A minibinder against GrpE from Micrococcales

The target is GrpE from Micrococcales, the nucleotide exchange factor of the chaperone DnaK. The site spans a helical stretch and a group of strands, with a few loop residues alongside. The starting design is a helical minibinder of 74 residues. All structures and binding outcomes here are computed, and none has been checked by experiment.

Target sequence: MTEELDAAKAEAAEHKDALARLQAEYVNYRNRITRDRAGDRDATVASVIERLLPVLDDLDLARKHGDLEDGPLALIAQKLEGAFGDLDVERVGEVGEVFDIAKHEAIAQLPNPEATEETVADVVQIGYRIGERLLRAAKVAVQVPSA

Starting binder: MDIDEIYEKYKDFLDSFNSRFVLILRQLLNAGQVREARKYLRAFYKYYSRYFNKGQRRELRRMYRELSRLIRRQ

Co-folded model of the target and the binder:
Amino acid sequence: MTEELDAAKAEAAEHKDALARLQAEYVNYRNRITRDRAGDRDATVASVIERLLPVLDDLDLARKHGDLEDGPLALIAQKLEGAFGDLDVERVGEVGEVFDIAKHEAIAQLPNPEATEETVADVVQIGYRIGERLLRAAKVAVQVPSA
Amino acid sequence: MDIDEIYEKYKDFLDSFNSRFVLILRQLLNAGQVREARKYLRAFYKYYSRYFNKGQRRELRRMYRELSRLIRRQ
Repeated sequence: MTEELDAAKAEAAEHKDALARLQAEYVNYRNRITRDRAGDRDATVASVIERLLPVLDDLDLARKHGDLEDGPLALIAQKLEGAFGDLDVERVGEVGEVFDIAKHEAIAQLPNPEATEETVADVVQIGYRIGERLLRAAKVAVQVPSA
Repeated sequence: MDIDEIYEKYKDFLDSFNSRFVLILRQLLNAGQVREARKYLRAFYKYYSRYFNKGQRRELRRMYRELSRLIRRQ
């Protein structure tokens, strides 16, 4: 084989290796973009829902005042709450549950000598999550052991 | 004014509320927990004040000031 043929084969092998590396880089880049887009979409959905939480708060207060017992507004509220449920939006915070810093923000502490652990005594502002993502921590008063 | 005097002054106003806030606020005051009672009152005012009438808001602000005065004297 001539010296020129050997050089051409070596150059072809270099290009083949470079192409394989570029193909691997493209696959890695494509996979990263797909993951980033999924994360961006989830964050965008959460952001939109967070802006709507005050509407749910106002419906809760209207319900407490008896303003949503029947009629067209009550039906609208039920449909809106159903739609949030279909999106996997759930309330966070319930009286009696164990205090959990991943779910709750303590705004007051109630010393209780009979308490054996920190528990939610009152939910001042309900929290929300979408799937596993916390949208808003519940603002709670906590019973704490005192002694 | 001490804790018992503050409670007696605002008792009729607090009894006009039929909510868990009133129950817990009374428990804190009865236990002598003035700083926690004030924190709880402030939190409740922050999150619910737009649904109070003007008289209720005025009484809550007055009570907050009285609790603050008591804390400063401790």

On the strand side, the binder's second helix lays R20, I24 and L28 against target V95, L110, A121 and D122, and binder Q33 meets target P111. The third helix runs across the strands with E36, Y40, A43 and Y47. Binder Y48, R50 and Y51 then reach the target helix at D58, L61, K64 and H65. Each variant is compared with the parent, meaning the best design so far.

Following E36H+A43E, the binder is predicted to bind more weakly. In the parent, E36 hydrogen bonds to the backbone of target Q109 and A43 rests against target I107. The variant has no reliable pose, so its contacts cannot be read. A glutamate may be too large and polar to sit against isoleucine, but the histidine could also be responsible.

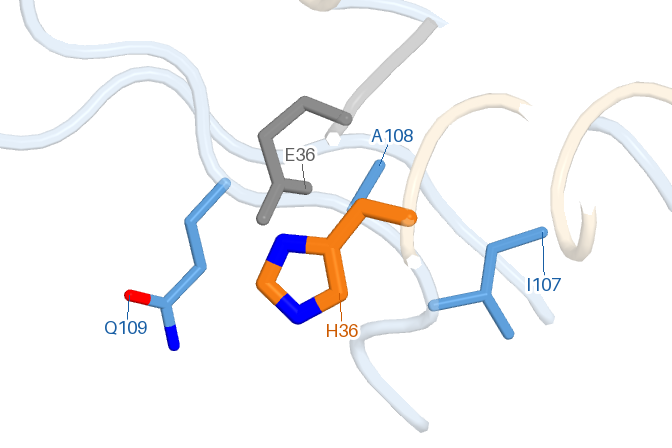
E36H near target I107, A108 and Q109, with the old side chain gray, the new one orange and target residues blue. The close-ups each come from a single predicted structure, whose polar contacts are dashed; the text goes by what most predictions agree on, which may be fewer bonds.

With L25M, the modelled complex shows improved binding. Neither leucine nor methionine at this position in the second helix keeps a steady contact with the target, so the contacts offer no explanation. An indirect effect on how the helix sits is possible. This variant becomes the parent.

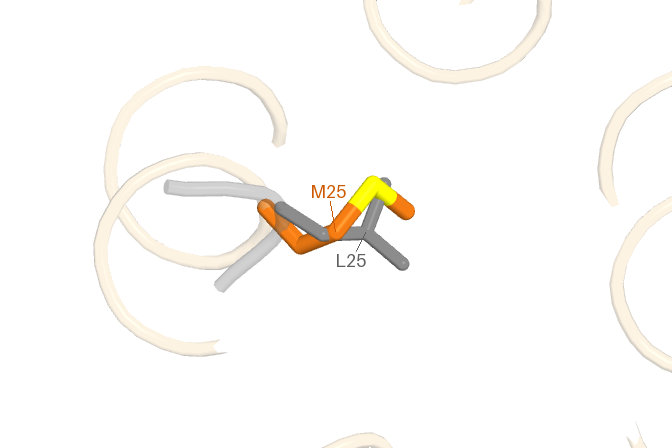
L25M, with no target residue close enough to be drawn.

Per the model, E36G probably impairs recognition of the target severely. The hydrogen bond to the target Q109 backbone disappears, and glycine only grazes I107 and A108. Binder F17, Y40 and A43 lose their packing against target H65, D122 and I107, respectively. New contacts, including a salt bridge from binder R20 to target D122, evidently do not compensate. Glycine also favors helices poorly, which may add to the cost.

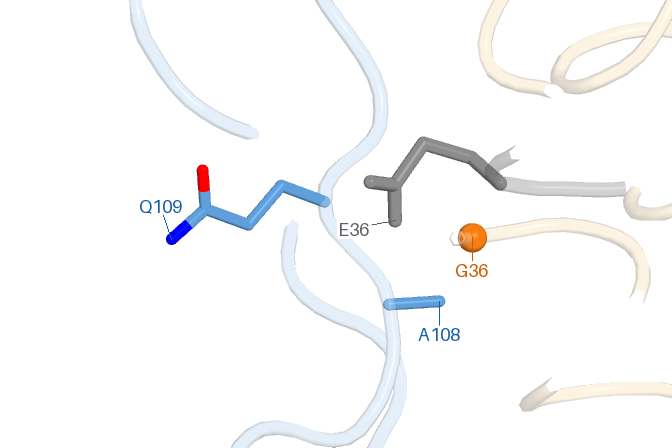
E36G beside target A108 and Q109.

Following R20Y+A43T, predicted binding is much weaker, and the model cannot place the binder with confidence. Parent R20 lies along target V95 and D122 and hydrogen bonds to the A121 backbone, an arrangement a rigid ring may struggle to copy. Threonine also adds a branch where A43 meets target I107. Either replacement could be the cause.

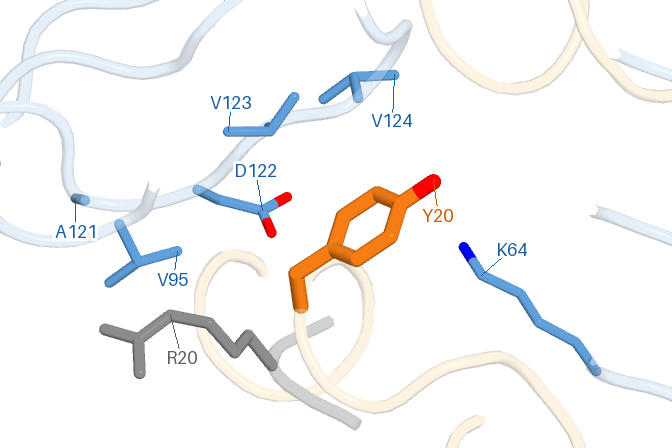
R20Y laid onto the parent's pose, near target V95, A121 and D122.

With Y51F+R62A, the computed complex shows impaired binding. Parent Y51, in the loop after the third helix, contacts target L61 and H65 and hydrogen bonds to the D58 backbone. Phenylalanine touches D58 and L61 but gives up that bond and H65, which binder F17 also leaves. Binder position 62, in the fourth helix, has no steady target contact in either form, though an indirect contribution cannot be excluded.

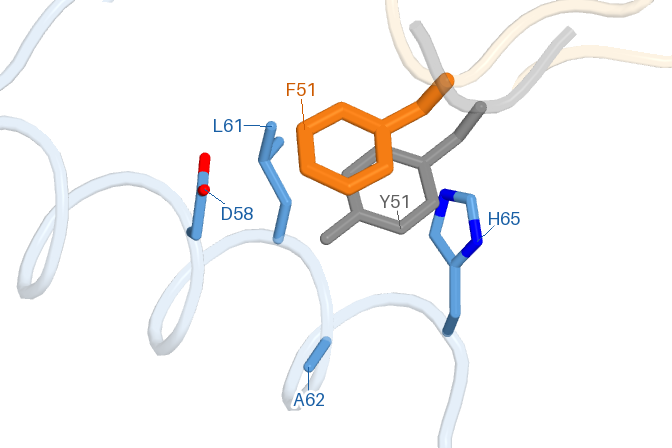
Y51F among target D58, L61, A62 and H65.

Per the model, E36Q probably impairs recognition. Glutamine keeps the hydrogen bond to the target Q109 backbone that glutamate makes. The side chain loses its charge while keeping nearly the same shape, and nothing in the contacts accounts for the decline.

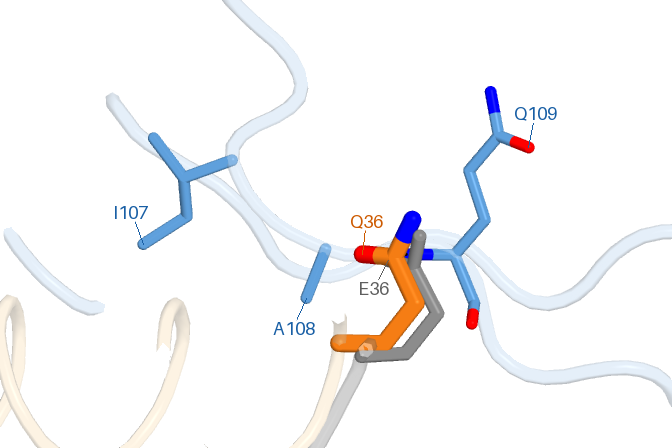
E36Q beside target I107, A108 and Q109.

Following E36Q+Y48Q, the binder is predicted to bind more strongly. Q36 keeps the backbone bond to target Q109 and now also lies against that residue. Y48, which in this parent touches target L61 and bonds to the V124 backbone, gives way to a glutamine that retains only the L61 contact. Binder F17 loses target H65.

Since E36Q alone is unfavorable on the same parent, the gain appears to depend on Y48Q, at least in this pairing. A slimmer side chain may settle more easily between the target's helix and strands. Both replacements are carried forward.

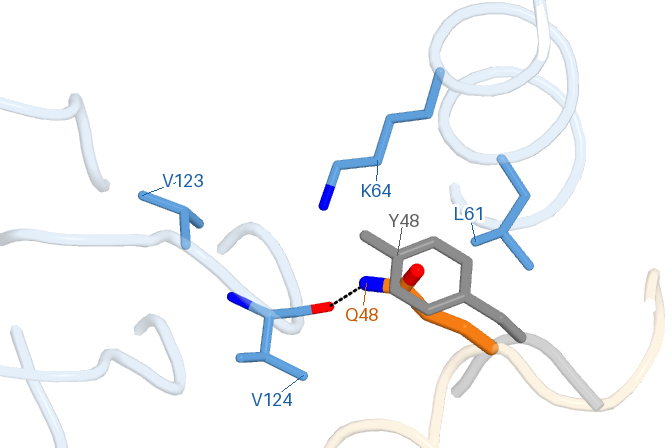
Y48Q near target L61, K64, V123 and V124.

With F44H+Y51W, the modelled complex shows essentially unchanged binding. Binder position 44, in the third helix, only brushes target V124 with either ring. Tryptophan keeps the tyrosine's contacts with target L61 and H65, adds D58 and A62, and hydrogen bonds to the L61 backbone, while binder Y40 gains target A108. The broader contact brings no net benefit, unless the histidine offsets it, and the parent stays.

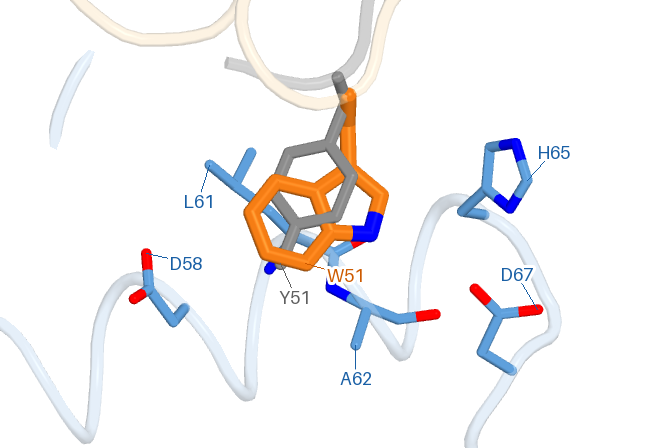
Y51W against target D58, L61, A62, H65 and D67.

Per the model, Q33E+Y51F probably enhances recognition. In the loop before the third helix, E33 rests on target P111 just as glutamine does. F51 keeps target L61 and H65 and adds A62, a largely nonpolar patch that suits a plain ring. The earlier F51 variant, with a different parent and partner replacement, misses H65 and A62, so the fit seems to depend on context. Neither replacement can be credited alone, and both enter the parent.

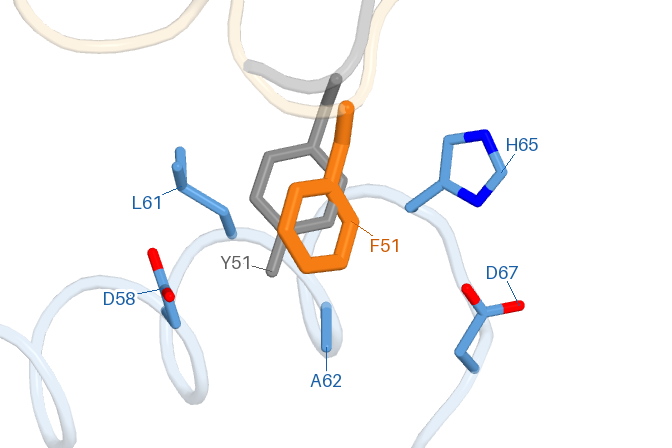
Y51F beside target D58, L61, A62, H65 and D67.

Following Y47S+Q48M, predicted binding is much weaker. Parent Y47 spreads across target V124, Q125 and K139, whereas serine offers only a hydrogen bond to the V124 backbone. Methionine keeps target L61 but lacks the V124 backbone bond that Q48 makes in this parent. Binder F51 also trades target A62 and H65 for D58. Losing the ring's broad cover is a plausible cause, though it cannot be separated from the change at 48.

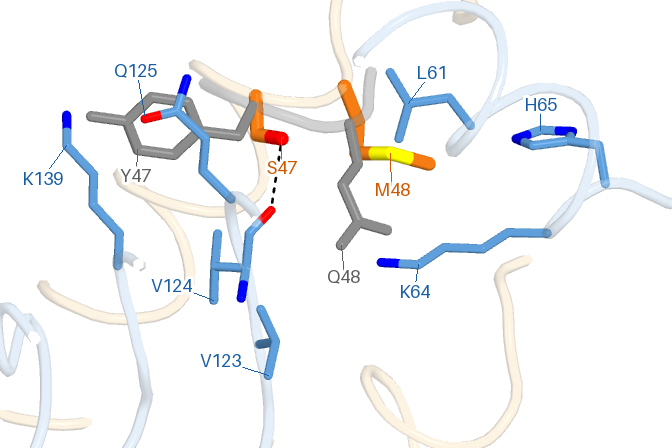
Y47S+Q48M near target L61, V124, Q125 and K139.

With E33D+F51Y, the computed complex shows impaired binding. Aspartate, one methylene shorter than glutamate, scarcely reaches target P111. Tyrosine keeps the contacts with target L61, A62 and H65 and adds a hydrogen bond to the A62 backbone. The reduced reach at 33 is the visible loss, but placing a hydroxyl in the interface may carry its own cost.

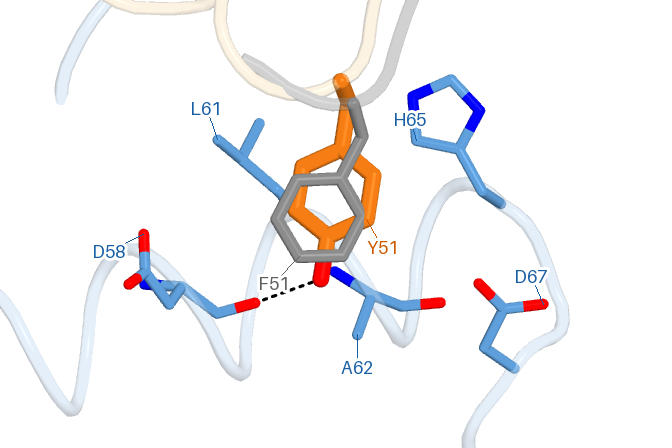
F51Y beside target D58, L61, A62, H65 and D67.

Per the model, R20F+F51W probably impairs recognition severely, and no dependable pose emerges. Phenylalanine cannot supply the arginine's side-chain hydrogen bond to the target A121 backbone, or its positive charge beside D122. Tryptophan is a larger ring for the patch at target L61, A62 and H65, but an earlier variant accommodates it. Suspicion therefore falls mainly on position 20, without proof.

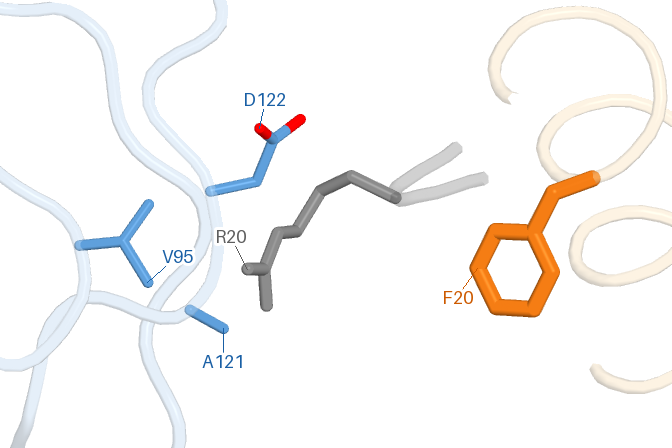
R20F laid onto the parent's pose, near target V95, A121 and D122.

Following K39L, the binder is predicted to bind about as strongly as before. Lysine and leucine at this third-helix position both just skim target I107 and A108. The side chain seems too peripheral for a switch from charged to nonpolar to matter, and the parent keeps K39.

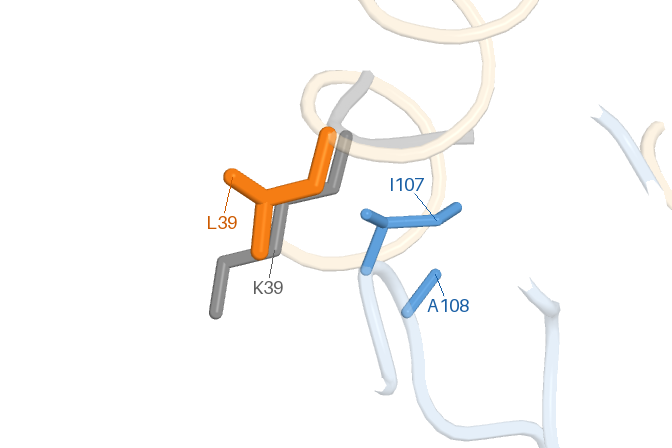
K39L near target I107 and A108.

With I24L+Y47F, the modelled complex shows greatly impaired binding. L24 touches target L110, A121 and D122, as isoleucine does, and F47 touches V124, Q125 and K139, as tyrosine does. The contacts leave the drop unexplained. The branching at 24 or the hydroxyl at 47 may matter in ways that an unchanged set of neighbors conceals.

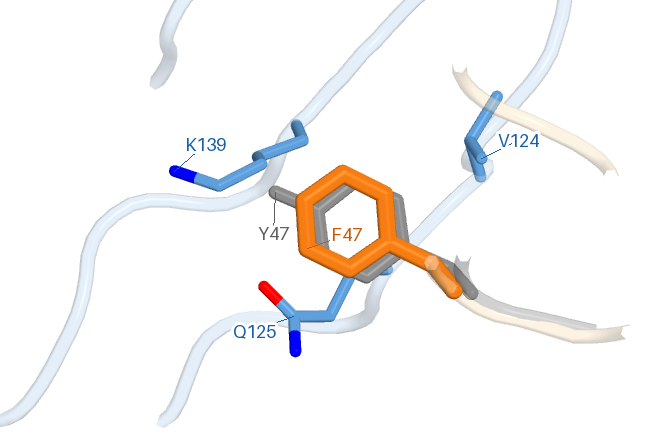
Y47F against target V124, Q125 and K139.

Per the model, F44Y+R50L probably impairs recognition severely, leaving the binder's placement uncertain. Parent R50, in the loop after the third helix, forms a salt bridge with target D58 and leans on L61. Leucine cannot pair with that acid, which is a likely cost. However, tyrosine also adds a hydroxyl where F44 lightly touches target V124, and its share is unknown.

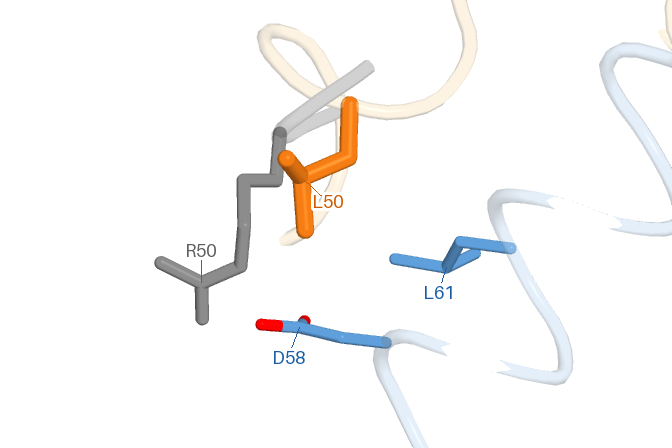
R50L laid onto the parent's pose, near target D58 and L61.

Following L28K+Q48H, predicted binding is much weaker, again without a trustworthy pose. Parent L28 makes a hydrophobic contact with target L110, where a charged lysine would be a poor match. Histidine may also be too rigid to reproduce the way Q48 touches target L61 while bonding to the V124 backbone. The two effects cannot be told apart.

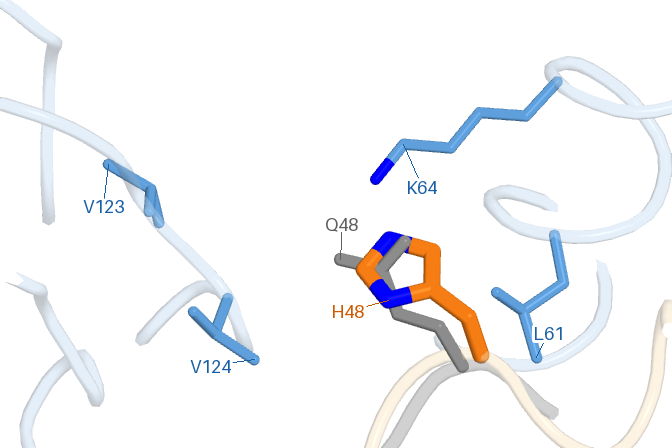
Q48H laid onto the parent's pose, near target L61, K64, V123 and V124.

The best design overall carries L25M+Q33E+E36Q+Y48Q+Y51F. Its predicted binding is far better than that of the starting design, and its interface is modelled with confidence.

Final binder: MDIDEIYEKYKDFLDSFNSRFVLIMRQLLNAGEVRQARKYLRAFYKYQSRFFNKGQRRELRRMYRELSRLIRRQ

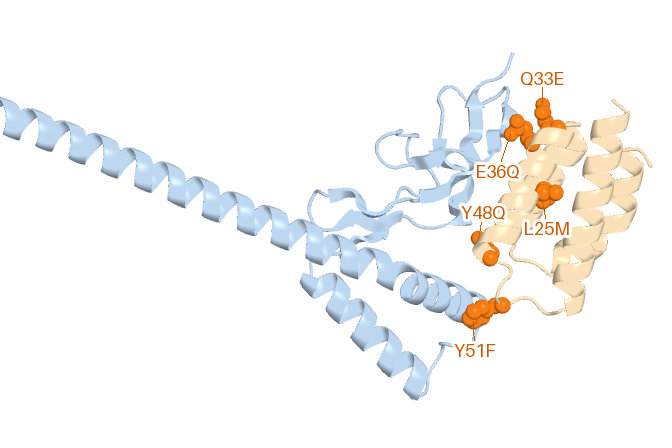
The whole final complex, with the target pale blue, the binder pale orange and the side chains that differ from the start as orange spheres.

On the strands, the predictions favor a binder that combines close packing with hydrogen bonds to the target backbone. That means arginine at 20 for target A121 and D122, with isoleucine at 24 and leucine at 28 over target L110. Binder Y40, never varied, bonds to target D122 and covers V124 and A141. A small alanine at 43 faces target I107, and tyrosine at 47 spans V124, Q125 and K139. Position 33 appears to need enough length to reach target P111, and position 36 a polar side chain that reaches the Q109 backbone.

Toward the target helix, the predictions favor glutamine at 48 paired with glutamine at 36, arginine at 50 against target D58, and an aromatic ring at 51 over L61, A62 and H65. The best design uses phenylalanine there, together with E33. Methionine at 25 helps without a steady contact, while 39 accepts lysine or leucine.

The clearest replacement to avoid is glycine at 36. The predictions also disfavor variants with rings at 20, charge at 28, a shorter residue at 33, larger residues at 43, methionine or histidine at 48, or loss of Y47 or R50. Those warnings come from paired replacements and are less certain individually. Even a pair as conservative as I24L+Y47F can keep the same neighbors and still lose much of the predicted binding.